Reshaping a minibinder against a TF-B3 domain-containing protein

The surface covered by the binder lay mostly on the C-terminal strands of a TF-B3 domain-containing protein from Corchorus capsularis. Hydrophobic side chains there sat among lysines and arginines, with neighbouring loops and a helix at the edge.

Target sequence: MNSLFRKQLSKTDVEKRLAIPTSSLQAFNLNGACSVGFEAEDMLSGRIWQFHCTTRTKGFYSKPVISKGWVQFVKFKQLRVGDRVAFYKLNQHEHEAQLVPYKIEVERKIELLGKLVWAKV

Starting binder, 69 residues: QLEELIQRLMSVLIRLEEGDEQAQEEAEELVREAEEIVKKYKDNSEEMILFRALIEVIKEMLEAMKKSQ

This is the structural model for those sequences.
């Protein structure tokens, strides 16, 4: 299972859409389109979520985002600014054994006995 | 009850941090019991988030103790 990216959520990520690194765009098979739908399994619950990866092609720069489906996920999981999201893609071997090639994981930093730890959300 | 398990997990964690070797076997048994609850409850209540975090921290400590032996 290959990590696509990991980031802490900004205010805009919680309120509107998830900005993603341009380098991760190759993992989504857009095939020249500006948007592609995909499914991701929530690693905590096993629930399958529908998302869209969308690019904004103005001039020479792309600003890829995960937009459709994202705010619904944030509301359902009660995500907050500072929570850490990670997306993964199954390799060819794992993909043949799985229904969904993408996985999403979310973590929240909490204080436990005076130390900060990342708890699964 | 979840609150009682949280208290037991916290007690075991404190003992492990203090170097109590007898807590190691107790921690392993308690983690196995607690993991069954994690399979059943997937919500994001503050109690469940804390519960999952406690389990993971204890598992990391147990792993580190095994490698140091």
């Amino acid at each position: 299972m290959n990590s696509l990216f990991r980031k802490q959520l900004s205010k805009t990520d919680v309120e509107k859409r998830l900005a993603i690194p341009t380098s991760s765009l190759q993992a989504f098979n857009l095939n020249g389109a500006c948007s592609v739908g995909f499914e991701a399994e929530d690693m905590l619950s096993g629930r399958i979520w529908q998302f869209h990866c969308t690019t904004r092609t103005k001039g020479f720069y792309s600003k890829p985002v995960i937009s459709k489906g994202w705010v619904q996920f944030v509301k359902f999981k009660q995500l907050r600014v500072g929570d850490r999201v990670a997306f993964y893609k199954l390799n060819q071997h794992e993909h043949e054994a799985q229904l969904v090639p993408y996985k999403i994981e979310v973590e929240r930093k909490i204080e436990l006995l005076g130390k900060l730890v990342w708890a699964k959300v | 009850q979840l609150e009682e398990l949280i208290q037991r997990l916290m007690s075991v964690l404190i003992r492990l941090e203090e170097g109590d070797e007898q807590a190691q076997e107790e921690a392993e048994e308690l983690v196995r019991e607690a993991e069954e609850i994690v399979k059943k409850y997937k919500d994001n209540s503050e109690e469940m988030i804390l519960f999952r975090a406690l389990i993971e921290v204890i598992k990391e400590m147990l792993e580190a103790m095994k490698k140091s032996q």

Every structure and outcome here was computed, and no affinity was measured. The starting binder faced the target with helix 1, helix 3 and the loop before helix 3. Each round altered the binder in the working design, the best so far, and its changes were dropped unless described as kept.

Round 1 combined K42→R, in the loop beside target S45, with I49→L, where helix 3 rested on target I110. According to the prediction, the pair made the binder far worse at holding the target. No reliable pose emerged, so the loss from these conservative changes could not be traced to either.

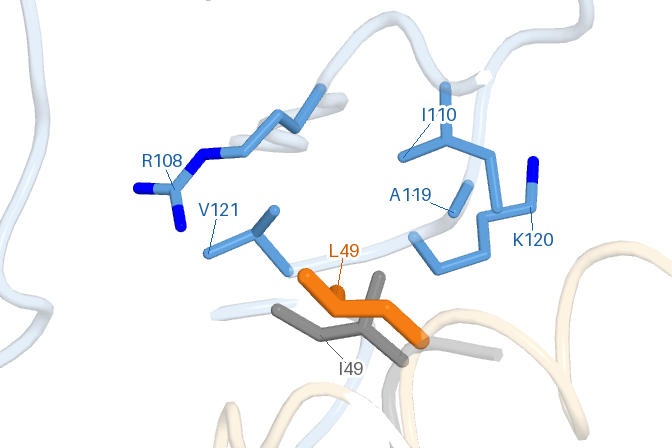
I49→L near target I110 and V121, with the old side chain gray, the new one orange and target residues blue. The close-ups each come from a single predicted structure, whose polar contacts are dashed; some don't hold up in repeat predictions, and the text doesn't count them.

Round 2 tried K42→I, again beside target S45, and R52→Y. The helix 3 arginine had lain against target L44 and hydrogen-bonded to the backbone of target K120. The variant was predicted to fall far short of the working design. Its placement was uncertain, but a rigid ring may be a poor substitute for arginine's flexible reach.

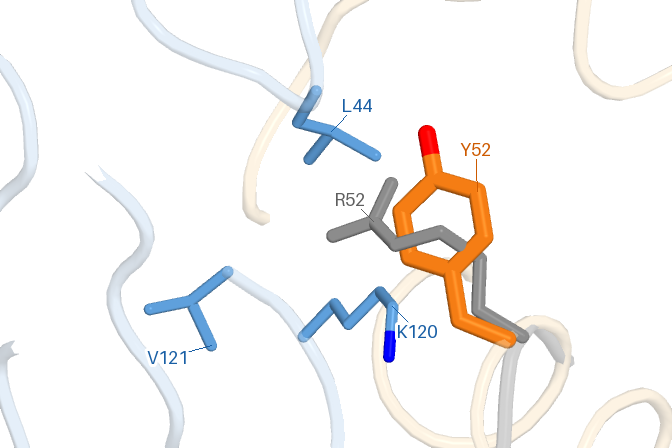
R52→Y near target L44 and K120.

Round 3 paired I14→M, at a helix 1 position grazing target L113, with K42→R beside target S45. The expectation from the model was weaker binding. M14 settled against target L113 and R42 hydrogen-bonded to the backbone of target S45, but binder I49 lost target I110. That buried contact may have been worth more than the gains.

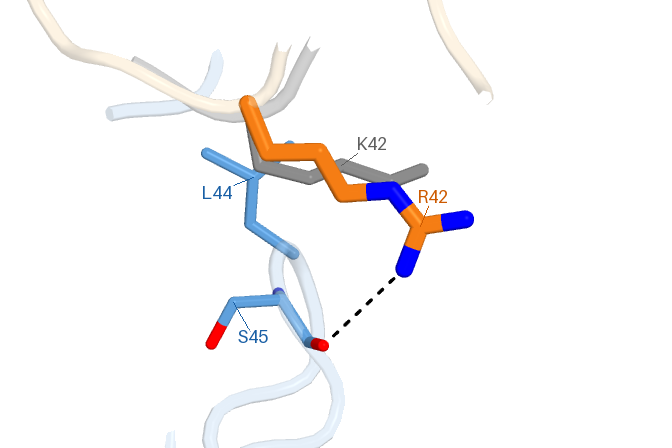
K42→R beside target L44 and S45.

Round 4 made E17→K, at a helix 1 position without a steady partner, and N44→T. The loop asparagine had hydrogen-bonded to the backbone of target K77 and touched target V121. With these changes, predicted affinity fell. K17 met target L113 and bonded to its backbone, while T44 touched target K77 and V121 without a hydrogen bond. Losing that bond, or adding positive charge near a basic surface, may have outweighed new contacts elsewhere.

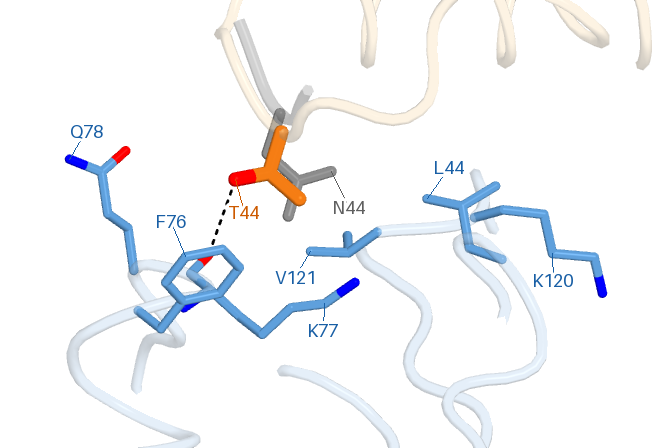
N44→T near target K77 and V121.

Round 5 brought K42→V, beside target S45, and V57→N, where helix 3 touched target L112 and V117. The modelled binder was about as good as before at holding the target. V42 reached target L44 as well as S45, N57 retained only target L112, and binder I14 and I49 gained contacts. Gains and losses may have cancelled.

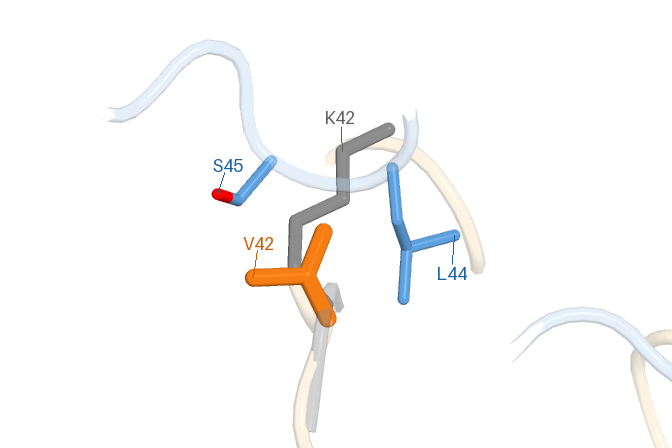
K42→V beside target L44 and S45.

Round 6 introduced E17→L in helix 1 and E46→M in helix 3, neither glutamate having a steady target contact. In the computed comparison, the variant badly underperformed the working design. No trustworthy pose formed. The earlier contacts offered no explanation, though removing negative charge could have reduced attraction to the basic target surface.

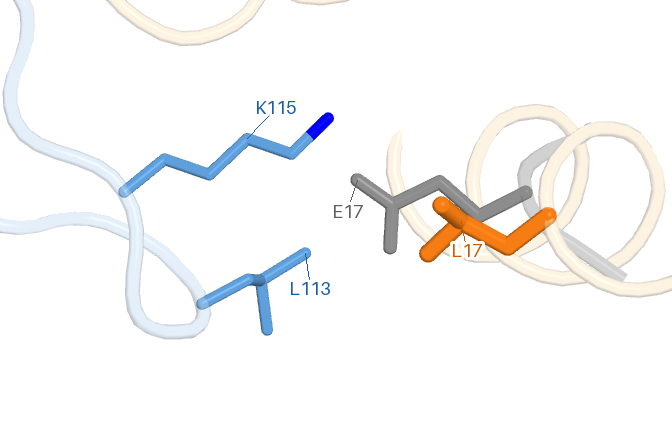
E17→L near target L113 and K115.

Round 7 changed helix 3 with A53→V, over target A119, and V57→H, over target L112 and V117. Binding was expected to weaken greatly. The complex could not be modelled with confidence. Both side chains grew, which may have held the helix off the strands.

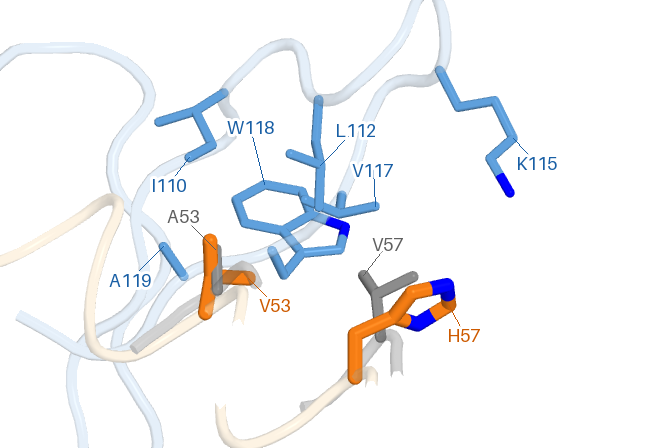
A53→V and V57→H facing target I110, L112, V117 and A119.

Round 8 applied R52→L, at the arginine contacting target L44 and K120, and A53→S, over target A119. Computed affinity dropped sharply, leaving no dependable pose. Leucine cannot donate a side-chain hydrogen bond and serine put a hydroxyl in nonpolar surroundings, so either could have been responsible.

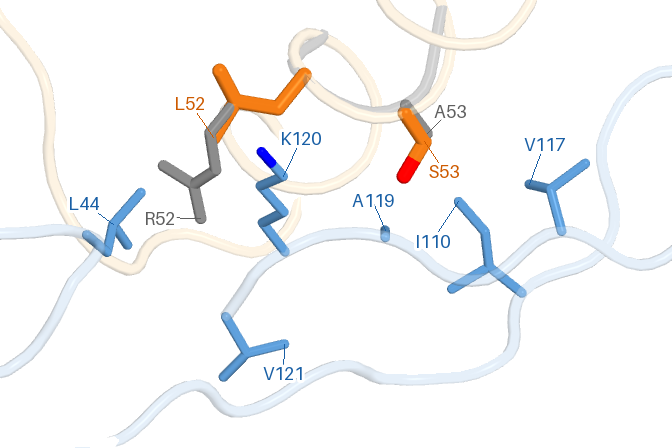
R52→L and A53→S laid onto the earlier design's pose, near target L44, A119 and K120.

Round 9 joined N44→E, at the loop contact with target K77 and V121, to V57→A, over target L112 and V117. The prediction had the binder holding the target much less well, with no settled placement. Glutamate cannot donate asparagine's bond to a backbone carbonyl, and alanine may have left a gap.

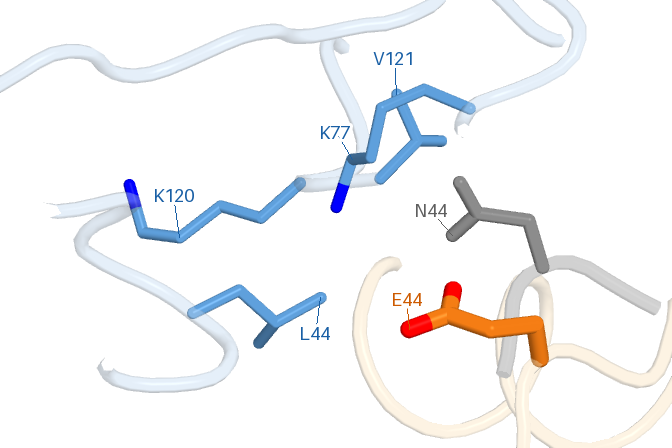
N44→E near target K77 and V121.

Round 10 tested N44→S alone, replacing the asparagine that bonded to the backbone of target K77 and touched V121. The variant was predicted to outperform the working design, and the change was kept. S44 hydrogen-bonded to target K77 and stayed against V121. Binder E46 gained a salt bridge with target R80, while binder I49 and R52 gained packing against target V121 and K120, respectively. A small, unbranched donor probably let the start of helix 3 sit closer.

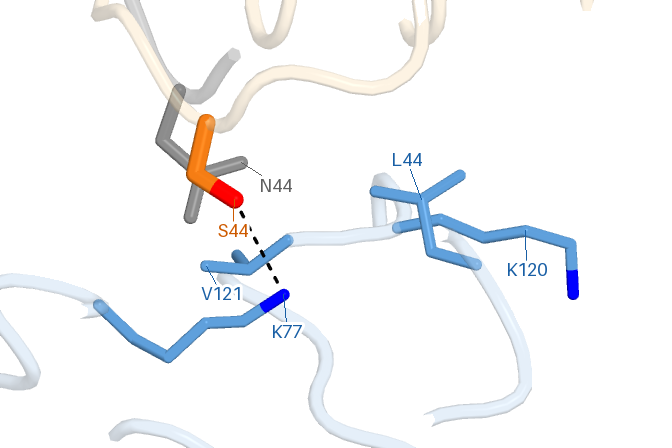
N44→S near target K77 and V121.

Round 11 reversed two charges with E46→K, at the salt bridge to target R80, and R52→D, against target L44 and K120. The model pointed to much weaker binding and gave no credible pose. Lysine would likely repel target R80, while aspartate lacks arginine's length and donor groups.

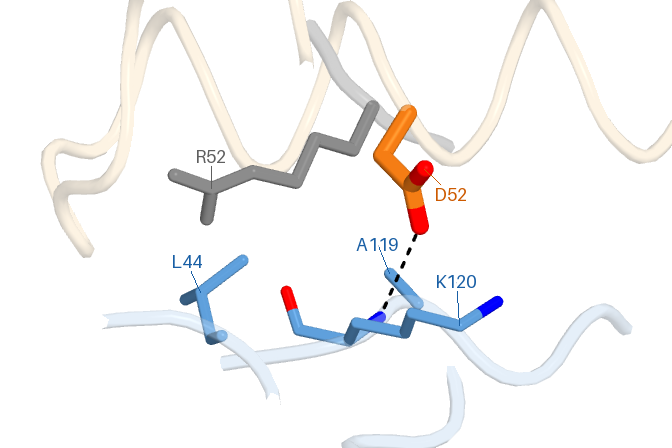
R52→D near target L44 and K120.

Round 12 shortened two side chains through I49→V, on target I110 and V121, and R52→Q, on target L44 and K120. Predicted affinity fell steeply, and the binder's position became unclear. Either residue may have been too short to reach its partners.

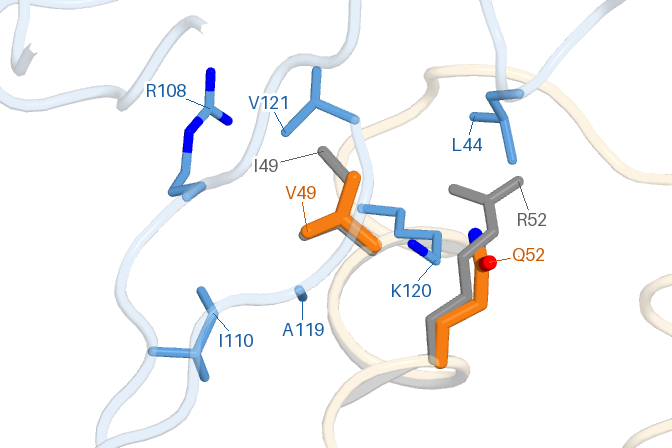
I49→V and R52→Q laid onto the earlier design's pose, near target L44, I110, K120 and V121.

Round 13 made only A53→L, at an alanine that by then rested on target I110. By the prediction, the binder became far worse at holding the target. L53 touched target I110, L112, V117 and A119, but binder E17, K42 and S44 lost contacts they had held with target K115, L44 and V121, respectively. The leucine probably acted as a wedge, gaining neighbours while displacing the wider interface.

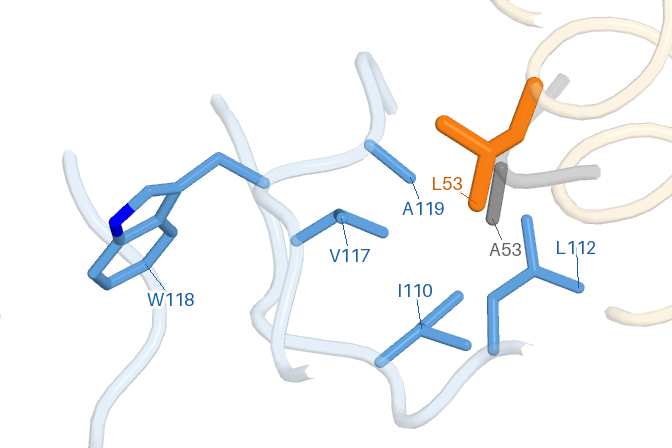
A53→L among target I110, L112, V117 and A119.

Round 14 combined I49→G, on target I110 and V121, with E60→Y, where helix 3 brushed target V117. The variant trailed the working design by a wide predicted margin and had no convincing pose. Glycine removes the packing side chain and tends to destabilize helices, although the tyrosine could also have contributed.

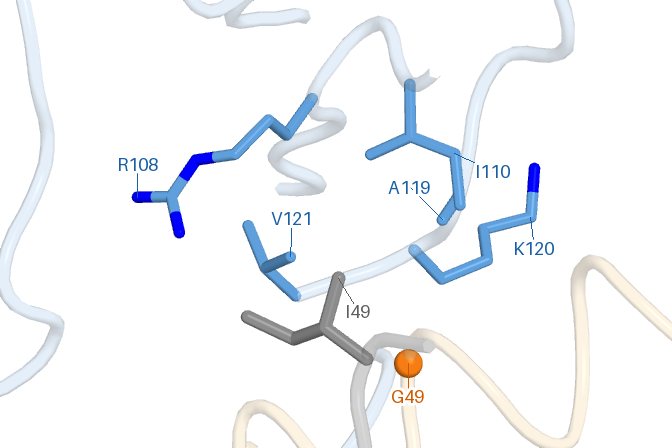
I49→G near target I110 and V121.

Round 15 made E56→L, at a helix 3 position without steady contact, and M61→D, where methionine lay against target K115. Binding was expected to strengthen, and both changes were kept. L56 covered target V117 and D61 formed a salt bridge with target K115. Each plausibly suited its partner, nonpolar against nonpolar and acid against base, but their contributions were not separated.

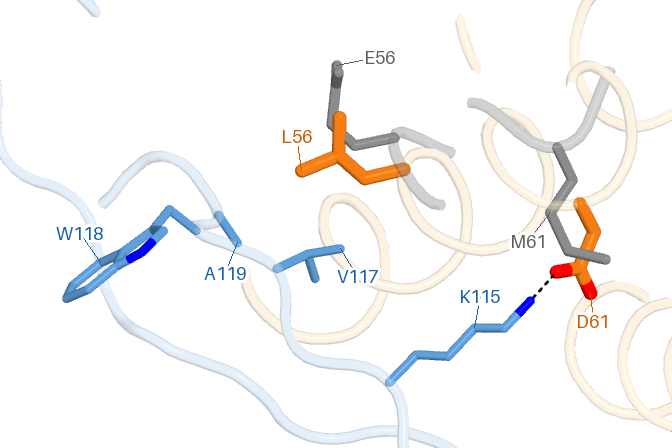
E56→L and M61→D near target V117 and K115.

Round 16 tried I14→Y, where helix 1 only skimmed target L113. Computed affinity held about steady. The tyrosine made equally marginal contact, suggesting that this position lay too far toward the edge for a ring to help.

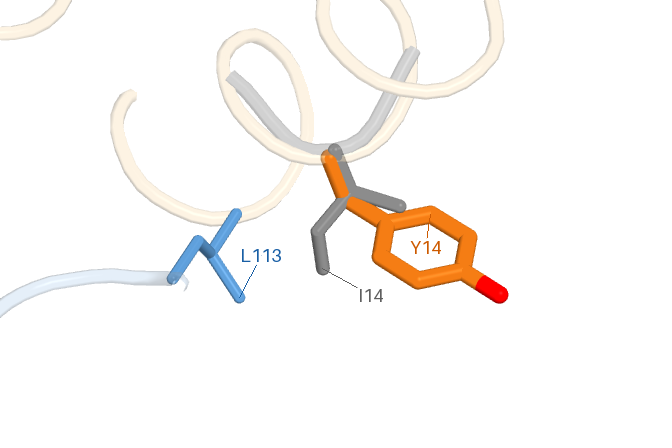
I14→Y near target L113.

Round 17 made L13→M, at a helix 1 contact with target L113. The modelled binder was no better or worse at holding the target. M13 added target L112, but binder V57 lost a contact with target K115, perhaps an even trade.

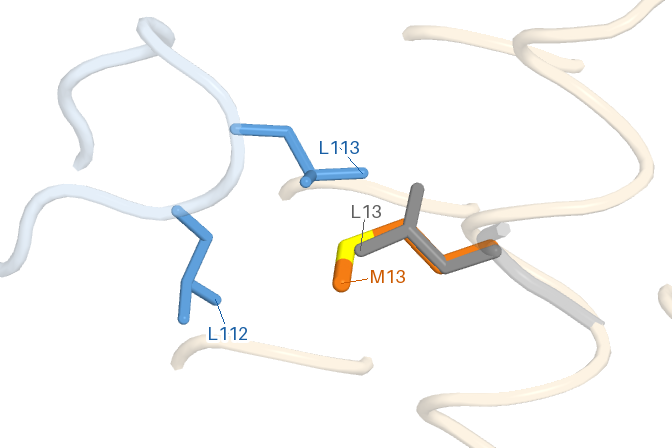
L13→M near target L112 and L113.

Round 18 paired D43→N, in the loop and grazing target L44, with I49→L, on target I110 and V121. The variant was predicted to underperform the working design. N43 remained marginal, L49 retained only target V121, and binder K42 left target S45. Isoleucine's branching may fit better here, though the lost negative charge could also have mattered.

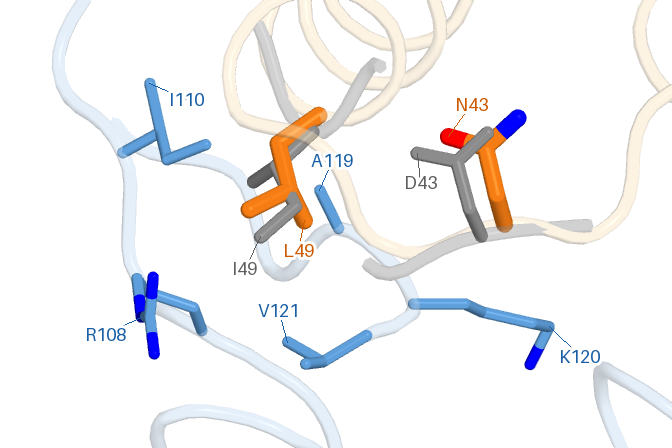
I49→L, made together with D43→N, near target I110 and V121.

Round 19 brought L13→F, on target L113, and L56→R, on target V117. The calculation indicated weaker binding. F13 touched target L112 and L113, while R56 exchanged packing on target V117 for a hydrogen bond to the backbone of target W118. That bond may not have repaid the lost hydrophobic cover, although the phenylalanine was not tested alone.

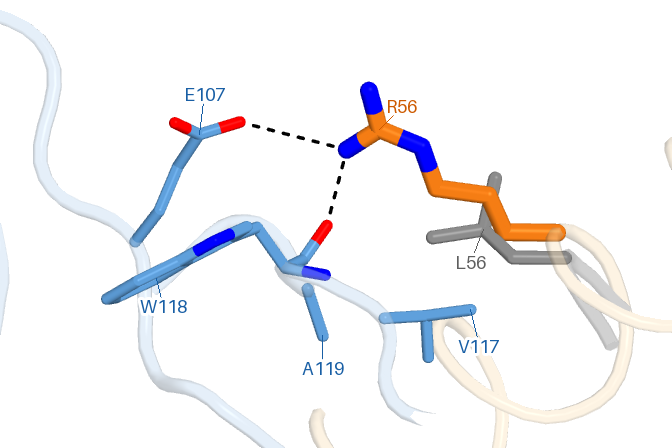
L56→R near target V117 and W118.

The best design overall carried N44→S, E56→L and M61→D. It was predicted to bind far better than the start, with a confidently modelled interface.

Final binder: QLEELIQRLMSVLIRLEEGDEQAQEEAEELVREAEEIVKKYKDSSEEMILFRALILVIKEDLEAMKKSQ

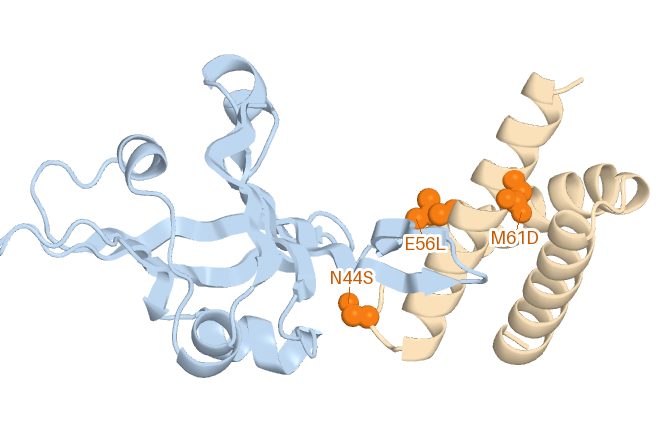
The whole final complex, with the target pale blue, the binder pale orange and side chains that differ from the start as orange spheres.

The predictions favored a closely fitted, nonpolar face of helix 3 on the target's strands. On the binder, that meant isoleucine at 49 against target I110 and V121, a small alanine at 53, L54 against target L112, and L56 and V57 over target V117. Position 57 had some latitude, since asparagine was tolerated alongside K42→V. From helix 1, leucine or methionine at 13 covered target L113.

Around that core, the predictions favored serine at binder position 44 to hydrogen-bond with target K77, and arginine at 52 to lie along target L44 and bond to the K120 backbone. Every variant lacking R52 fared far worse, though each carried a second change. Acidic binder residues matched the basic rim, with E46 meeting target R80, and E17 and D61 meeting target K115.

The predictions argued against bulk at binder position 53 and, less directly, against replacing I49, R52 or the acids at 17 and 46. Extra local contacts did not improve predicted binding when they came at the expense of the fit elsewhere.